The target is a DUF5655 domain-containing protein.

Target sequence: MKFEELWDIIIKDLPETKQFQSLSQTGKFHAKYSGGRIHITTQSSVWTIERSDMRKIWNKALLLDENLRFKHFSYSQENIRSLSFILALMRDFVGQNKME

Starting minibinder sequence: MTEAERQKARIIDLAQELVDGNKDAAGHDEYLDLALSAADKLFRAITDPAEIDKYDDVYDMAEIAYIDVANPRGPFDRAGMEAQLRPIIAKAQ

Predicted structure:
């Protein structure tokens, strides 16, 4: 799946806030698409995922075997903040194959 | 001391300093960047797949906890932060 296709799936599903589990399944966060960005809300904080960061991670993910695709160690050299949120969103939407 | 042991110790020290309340919000953001750099060096030094998976979970838990602390929406909740970080520190040891 090309990044543009994944992005369109994500932003169509997130006009209203949704809850997600972290990759380790020990934490939760909420995500909403607004104003060209994905907004992350935790219990105490807000954060913003840039489209360009998500694209950078997904383009590398396409070159990896699936068993390495959703692991922090595959991307740690990129020094991208919010890596945990990016990977959790990508895993959920790729696994669900949402096509609207 | 191996490079992997050195970077584990650095991650633990950074998390412990946050638990001890030694940093303000700007210091917490700096500690996130330092922890990410230490995690990258640790992953590059580890060869055992079980260790990689263990520290991948620690990274996930730690990043979410650090982001909660770095950008608080209300009064600083020291007890909540400590509750989030103590299991992470224990798992990293």
């Amino acid at each position: 799946m090309k990044f543009e296709e994944l992005w369109d799936i994500i932003i169509k599903d997130l006009p209203e806030t949704k809850q997600f589990q972290s990759l380790s399944q020990t934490g939760k966060f909420h995500a909403k698409y607004s104003g060209g960005r994905i907004h992350i809300t935790t219990q105490s904080s807000v954060w913003t995922i840039e489209r360009s960061d998500m694209r950078k991670i997904w383009n590398k993910a396409l070159l990896l075997d699936e068993n390495l695709r959703f692991k922090h160690f595959s991307y740690s050299q990129e020094n991208i903040r919010s890596l945990s949120f990016i990977l959790a969103l990508m895993r959920d939407f790729v696994g669900q194959n949402k096509m609207e | 001391m191996t490079e992997a042991e050195r970077q584990k110790a650095r991650i633990i020290d950074l998390a412990q300093e946050l638990v001890d309340g030694n940093k303000d919000a700007a210091g917490h953001d700096e500690y996130l960047d330092l922890a990410l750099s230490a995690a990258d060096k640790l992953f590059r030094a580890i060869t055992d797949p079980a260790e990689i998976d263990k520290y991948d979970d620690v990274y996930d838990m730690a990043e979410i906890a650090y982001i909660d602390v770095a950008n608080p929406r209300g009064p600083f909740d020291r007890a909540g932060m400590e509750a989030q970080l103590r299991p992470i520190i224990a798992k990293a040891q």

All structures and changes in binding described here are computational predictions, not measurements.

Trial 1 applies R44M/D56S to the starting design. Binder R44, in helix 2, only grazes target Q77, while binder D56, in helix 3, lies against target K71 and H72 and hydrogen-bonds to the H72 side chain and the H72 and F73 backbone. The modelled interface deteriorates, and no reliable bound arrangement emerges. Serine is probably too short to replace the aspartate's bonds, although the two mutations are not separated.

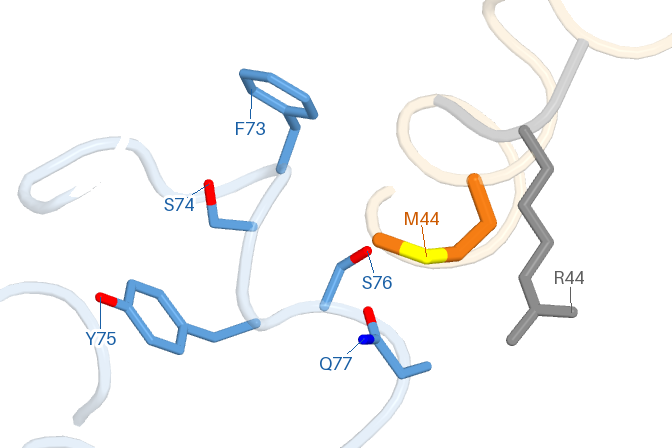
R44M is overlaid on the earlier pose near target S76 and Q77, with the old side chain gray, the new one orange and target residues blue. These views use one predicted model apiece and draw its polar contacts as dashes; only those that persist from model to model count as bonds in the text.

Trial 2, D33T/D68S, alters a helix 2 aspartate that forms a salt bridge with target R81 and a helix 3 aspartate that hydrogen-bonds to target T42. The variant is expected to be a weaker binder, and its placement is uncertain. Hydroxyl groups can form hydrogen bonds but not salt bridges, so the lost pairing with R81 may contribute.

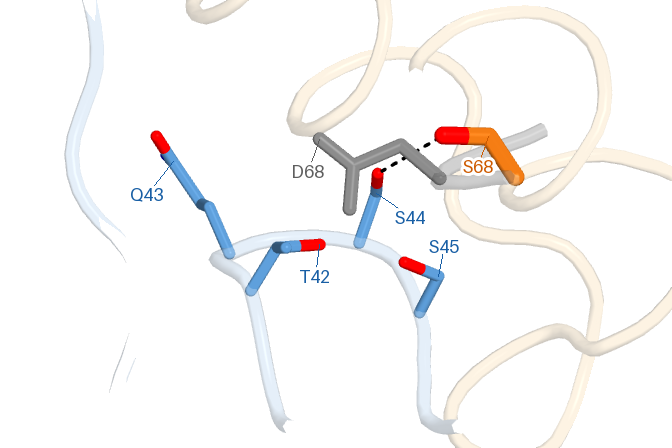
D68S is shown beside target T42, Q43, S44 and S45.

Trial 3 makes the single mutation D40N in helix 2, where the aspartate touches and hydrogen-bonds to target S76. The modelled interface deteriorates, leaving no dependable contacts to inspect. An amide keeps the shape of the carboxylate but loses its charge, which may weaken a bond that matters in this version of the binder.

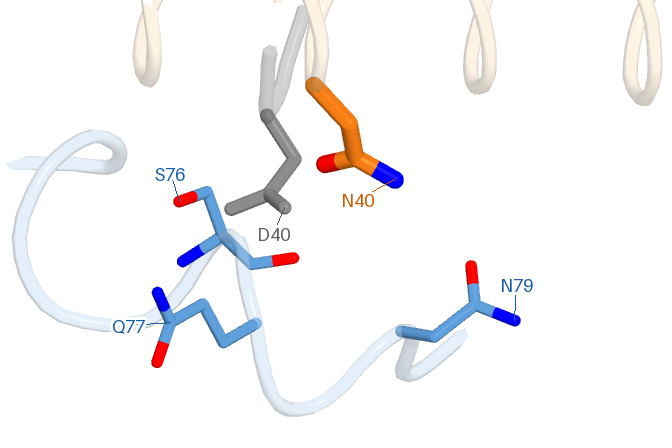
D40N is shown with target S76, Q77 and N79.

In trial 4, R73L replaces a binder loop arginine that lies along target S44, S45 and V46, bonds to the T42 backbone and pairs its own backbone with that of S44. A weaker binder is predicted, with no well-defined position on the target. Leucine lacks arginine's reach and side-chain hydrogen-bond donors, which this polar stretch probably rewards.

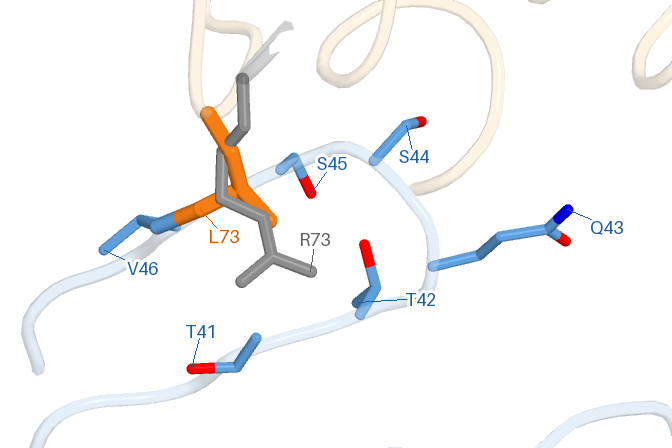
R73L appears alongside target residues T41 through V46.

Trial 5 tests D33E/N71A. Binder D33 pairs with target R81, and binder loop residue N71 rests on target W47 while its backbone bonds to S45. The modelled interface deteriorates, and the complex cannot be placed with confidence. Since glutamate keeps the charge, the salt bridge may be sensitive to side-chain length, but the alanine could also contribute.

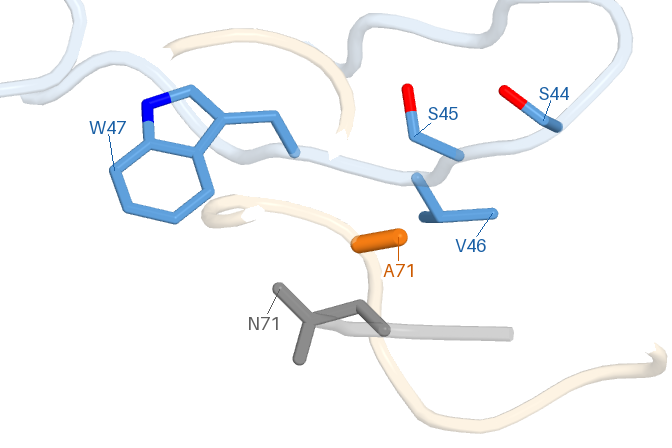
N71A is shown near target S44, S45, V46 and W47.

Trial 6, R44K/D57S, changes the arginine that grazes target Q77 and a helix 3 aspartate that touches target S24. This variant is expected to bind more weakly, so the starting sequence remains the best design so far. No trustworthy complex results, and the modest original contacts do not explain the loss.

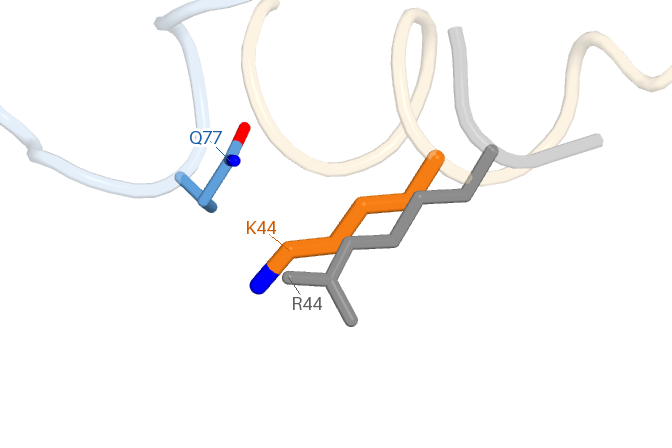
R44K is overlaid on the earlier pose beside target Q77.

Trial 7 combines S37R/I67M/N71A. Binder S37, in helix 2, has no steady target contact, I67 in helix 3 sits against target W47 and F85, and binder N71 meets target S45 and W47. The modelled interface improves, and all three mutations are carried forward. The methionine keeps both aromatic contacts, reaches target S82 and bonds through its backbone to S45. The new arginine only brushes target N79, as the alanine does target S44 and S45. Binder D56 gains a backbone bond to target H72, while binder I64 loses touch with target S84. The gain may reflect a small resettling of helix 3, and no single mutation can be credited.

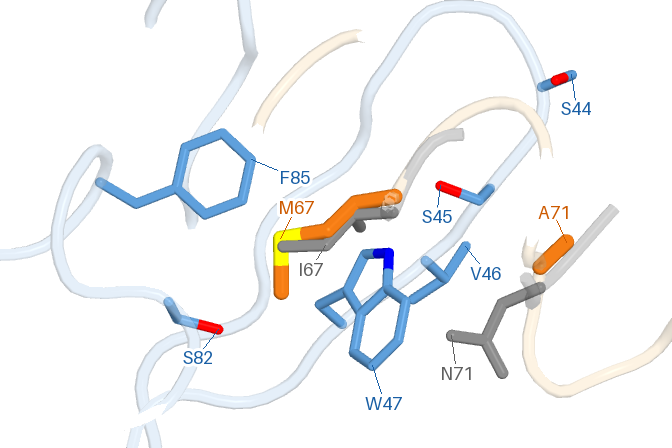
I67M and N71A are shown with target S45, W47, S82 and F85.

Trial 8 adds D29E/F43D/D68A to this design. In helix 2, binder D29 forms a salt bridge and a backbone hydrogen bond with target R81, and binder F43 nestles against target H72, F73 and S76. Binder D68 bonds to target T42 and S44. A much weaker binder is expected, with no credible docking. Putting a charge against an aromatic patch is a likely cost, as is removing the hydrogen-bonding group at position 68.

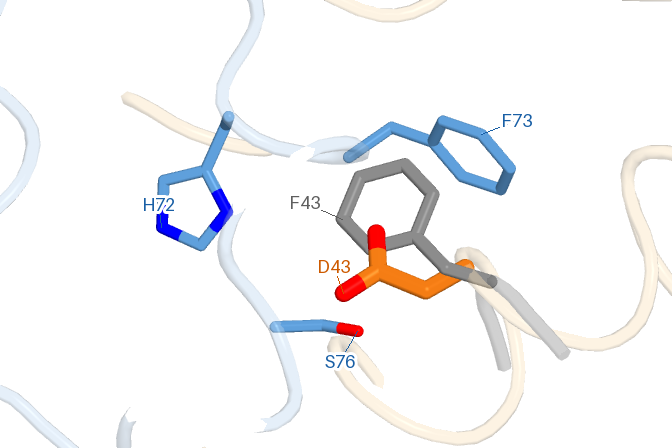
F43D is shown facing target H72, F73 and S76.

Trial 9, D56Q, changes only the aspartate that bonds to target H72 and the backbone of H72 and F73. The modelled interface deteriorates sharply, and the binder's position becomes uncertain. Glutamine is longer and neutral, which suggests that the site needs a compact, charged acceptor, consistent with the serine in trial 1.

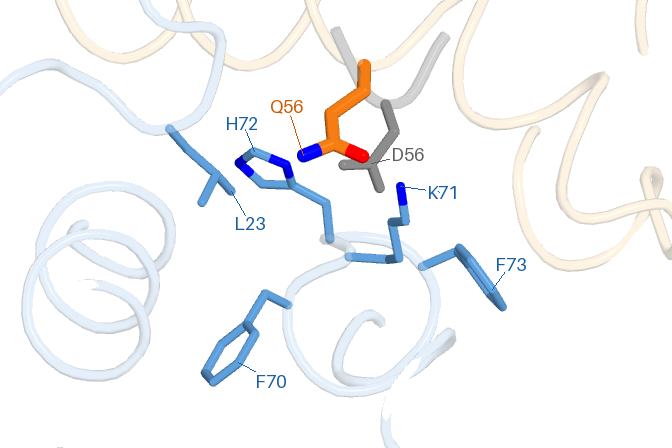
D56Q is shown among target L23, K71, H72 and F73.

Trial 10 makes F43I/A70F, changing the ring that meets target H72, F73 and S76 and a helix 3 alanine that skims target W47. Predicted binding is far weaker, and no reliable arrangement is found. Branched isoleucine may fit poorly where a flat ring lay, or the new phenylalanine may crowd W47.

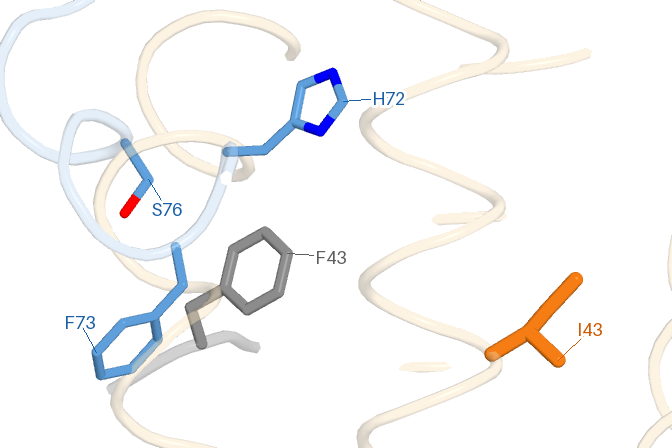
F43I is overlaid on the earlier pose with target H72, F73 and S76.

Trial 11 introduces D29A/D40N. Binder D29 pairs with target R81, and binder D40 now touches target S76 and Q77, bonding to the serine and to the Q77 backbone. The modelled interface improves greatly, making this the best design so far. The alanine has no steady contact, and the asparagine simply rests on S76. Binder R44, however, now bonds to the target's S76 backbone and lies against Q77. Binder L32 leaves target R81, and binder R37 comes near it despite their like charges. Removing the charge at position 40 may free R44 to engage the target, but the contacts do not fully explain so large a gain. D40N alone was unfavorable in trial 3, so either its effect depends on the surrounding sequence or D29A outweighs it.

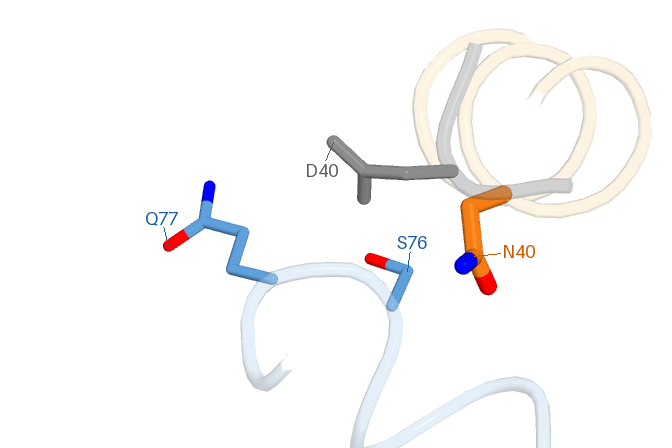
D40N is shown next to target S76 and Q77.

Trial 12 tests E63H in helix 3. The glutamate lies against target R81, S82 and L83, bonding to the L83 and S84 backbone and the S84 side chain. The variant is expected to be a much weaker binder. Histidine keeps a bond to S84 but trades the earlier backbone bonds for bonding to the R81 backbone. Binder D33 loses its salt bridge and D56 its backbone bond, although D60 gains a bond to the target's L23 backbone. A carboxylate probably suits this site because L83 and S84 begin a target helix, where exposed backbone NH groups favor negative charge.

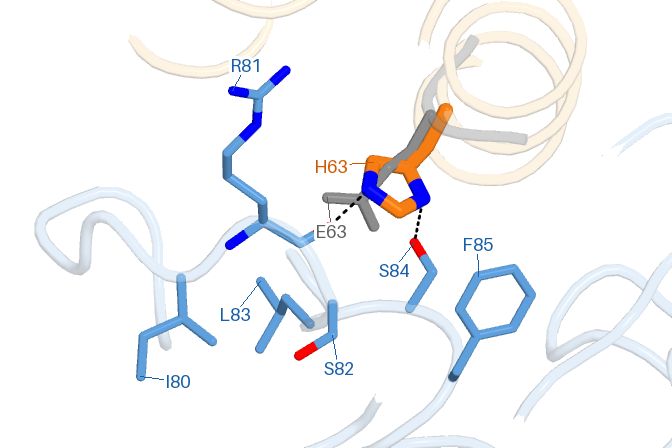
E63H is shown with target residues I80 through F85.

Trial 13, D33L/N40L/A70G, alters the binder residues that pair with target R81, rest on S76 and skim W47, respectively. The modelled interface deteriorates severely, with no convincing bound structure. The leucines bring hydrocarbon to polar partners and glycine may loosen helix 3, so any of the three could be responsible.

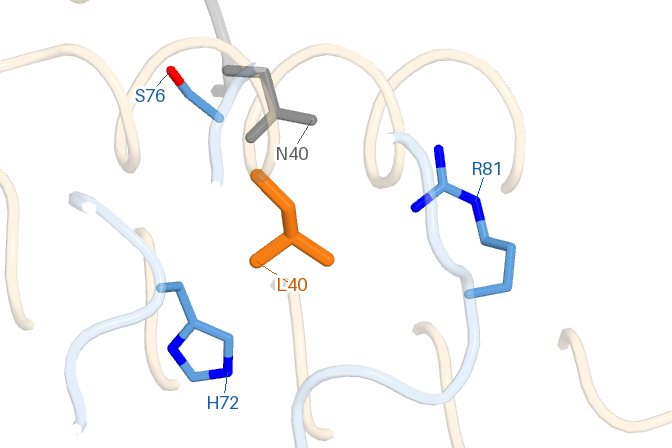
N40L is overlaid on the earlier pose near target H72, S76 and R81.

Trial 14 makes E63Q/M67I. Binder E63 bonds to target L83 and S84, and binder M67 covers target W47, S82 and F85. The modelled interface is essentially unchanged in quality, and the pair is not kept. Glutamine bonds to the target's S84 side chain and the backbone of I80, R81 and S84, while isoleucine retains W47 and F85. Both mutations could be neutral, or their effects could cancel.

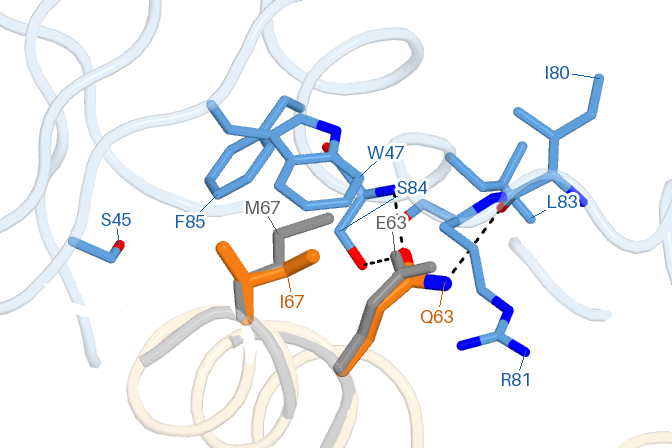
E63Q and M67I are shown with target W47, I80, R81, S84 and F85.

Trial 15 applies M67I alone, returning the residue over target W47, S82 and F85 to its starting identity. A stronger binder is expected, and the mutation is carried forward. Isoleucine keeps both aromatic contacts, although neither it nor binder E63 now lies against target S82. The more rigid side chain may fill this patch at a lower cost in flexibility. The comparison also suggests that E63Q offset this benefit in trial 14.

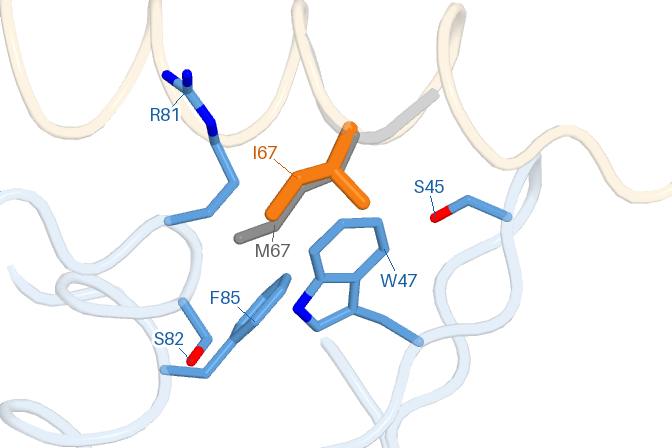
M67I is shown against target W47, S82 and F85.

Trial 16 changes helix 3 with D60H/M61L/E63F. Binder D60 hydrogen-bonds to target S22, S24 and S84, M61 touches target T26, and E63 bonds to target L83 and S84. The modelled interface deteriorates markedly, and the binder has no dependable placement. Bulky rings probably cannot reproduce the bonds that the carboxylates make in this serine-rich region, while the leucine's effect is unresolved.

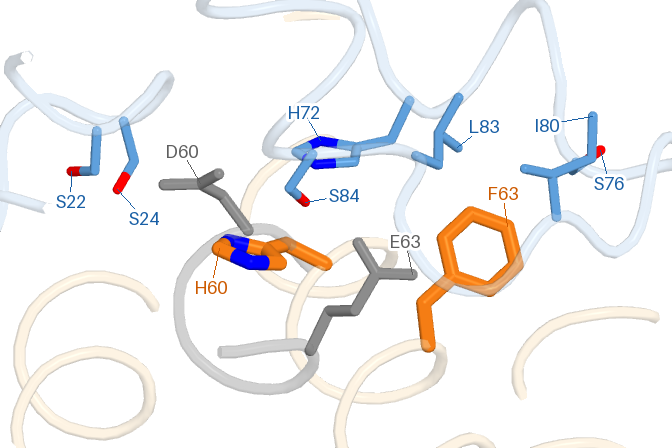
D60H and E63F are shown near target S22, S24, H72, L83 and S84.

Trial 17, H28R/A39L/M81F, changes two binder positions in helix 2 and one in helix 4, none in steady contact with the target. Predicted binding stays about the same, and the mutations are not kept. Binder E63 regains target S82 and binder R73 bonds to the target's Q43 backbone, but the new side chains make no lasting contact, which probably explains the lack of effect.

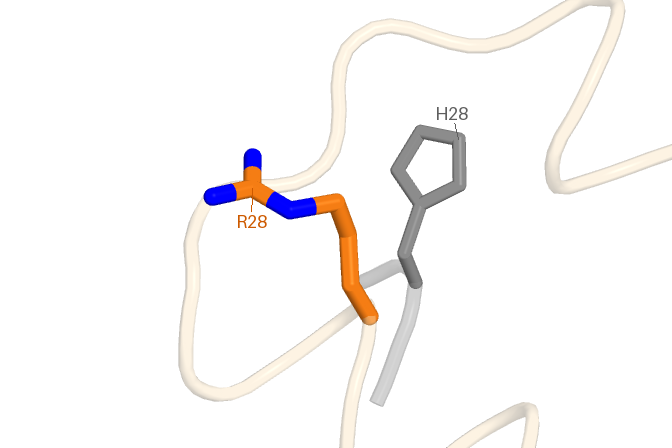
H28R is shown with no target residue close enough to draw.

Trial 18 tests R44T/D57S/I67L. Binder R44 engages the target's S76 backbone and Q77, D57 touches target S24, and I67 sits on target W47 and F85. The variant is expected to be a far weaker binder. Threonine and serine scarcely reach their partners, whereas leucine keeps both aromatic contacts. The shortened polar side chains are plausible causes, though leucine's different shape may also matter.

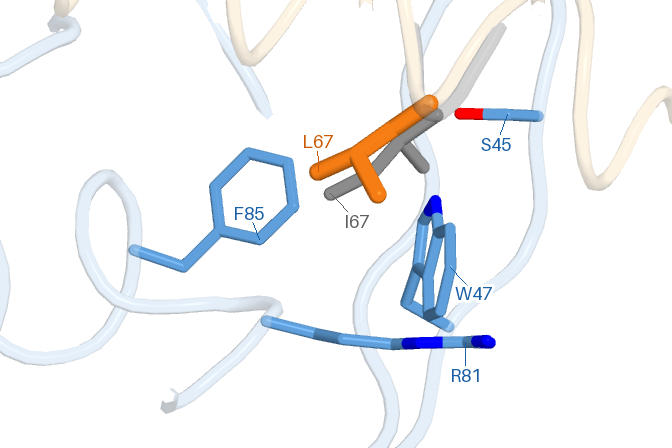
I67L is shown with target S45, W47, R81 and F85.

The best design overall comes from trial 15. It differs from the start by D29A/S37R/D40N/N71A, has a confidently predicted interface and is expected to be a much stronger binder.

Final sequence: MTEAERQKARIIDLAQELVDGNKDAAGHAEYLDLALRAANKLFRAITDPAEIDKYDDVYDMAEIAYIDVAAPRGPFDRAGMEAQLRPIIAKAQ

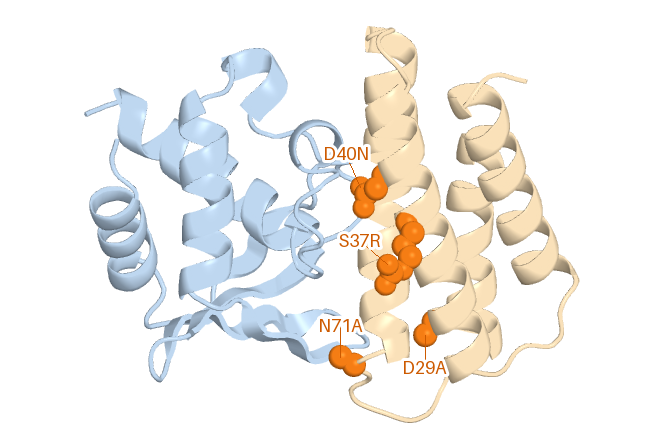
The final complex is shown with the target pale blue, the binder pale orange and the side chains that differ from the start as orange spheres.

Against this target, the predictions favor a binder whose helix 3 presents carboxylates to backbone and polar side chains: D56 for target H72 and F73, D60 for target S22, S24 and S84, and E63 for target L83 and S84. Single mutations support positions 56 and 63, while D60 was changed only in combination. The aromatic patches suit hydrophobic partners, with binder F43 on target H72 and F73, and isoleucine in preference to methionine at binder position 67 on target W47 and F85.

Around these positions, the favored design keeps binder D33 paired with target R81 and binder D68 bonded to target T42, with long arginines at 44 and 73 reaching the target backbone. Neutral residues at binder positions 29 and 40 are favored together, in a design already carrying R37 and A71. The predictions argue against replacing the central carboxylates with rings or amides and against leucine at binder position 73. Less directly, they disfavor removing the ring at 43 or shortening the arginine at 44.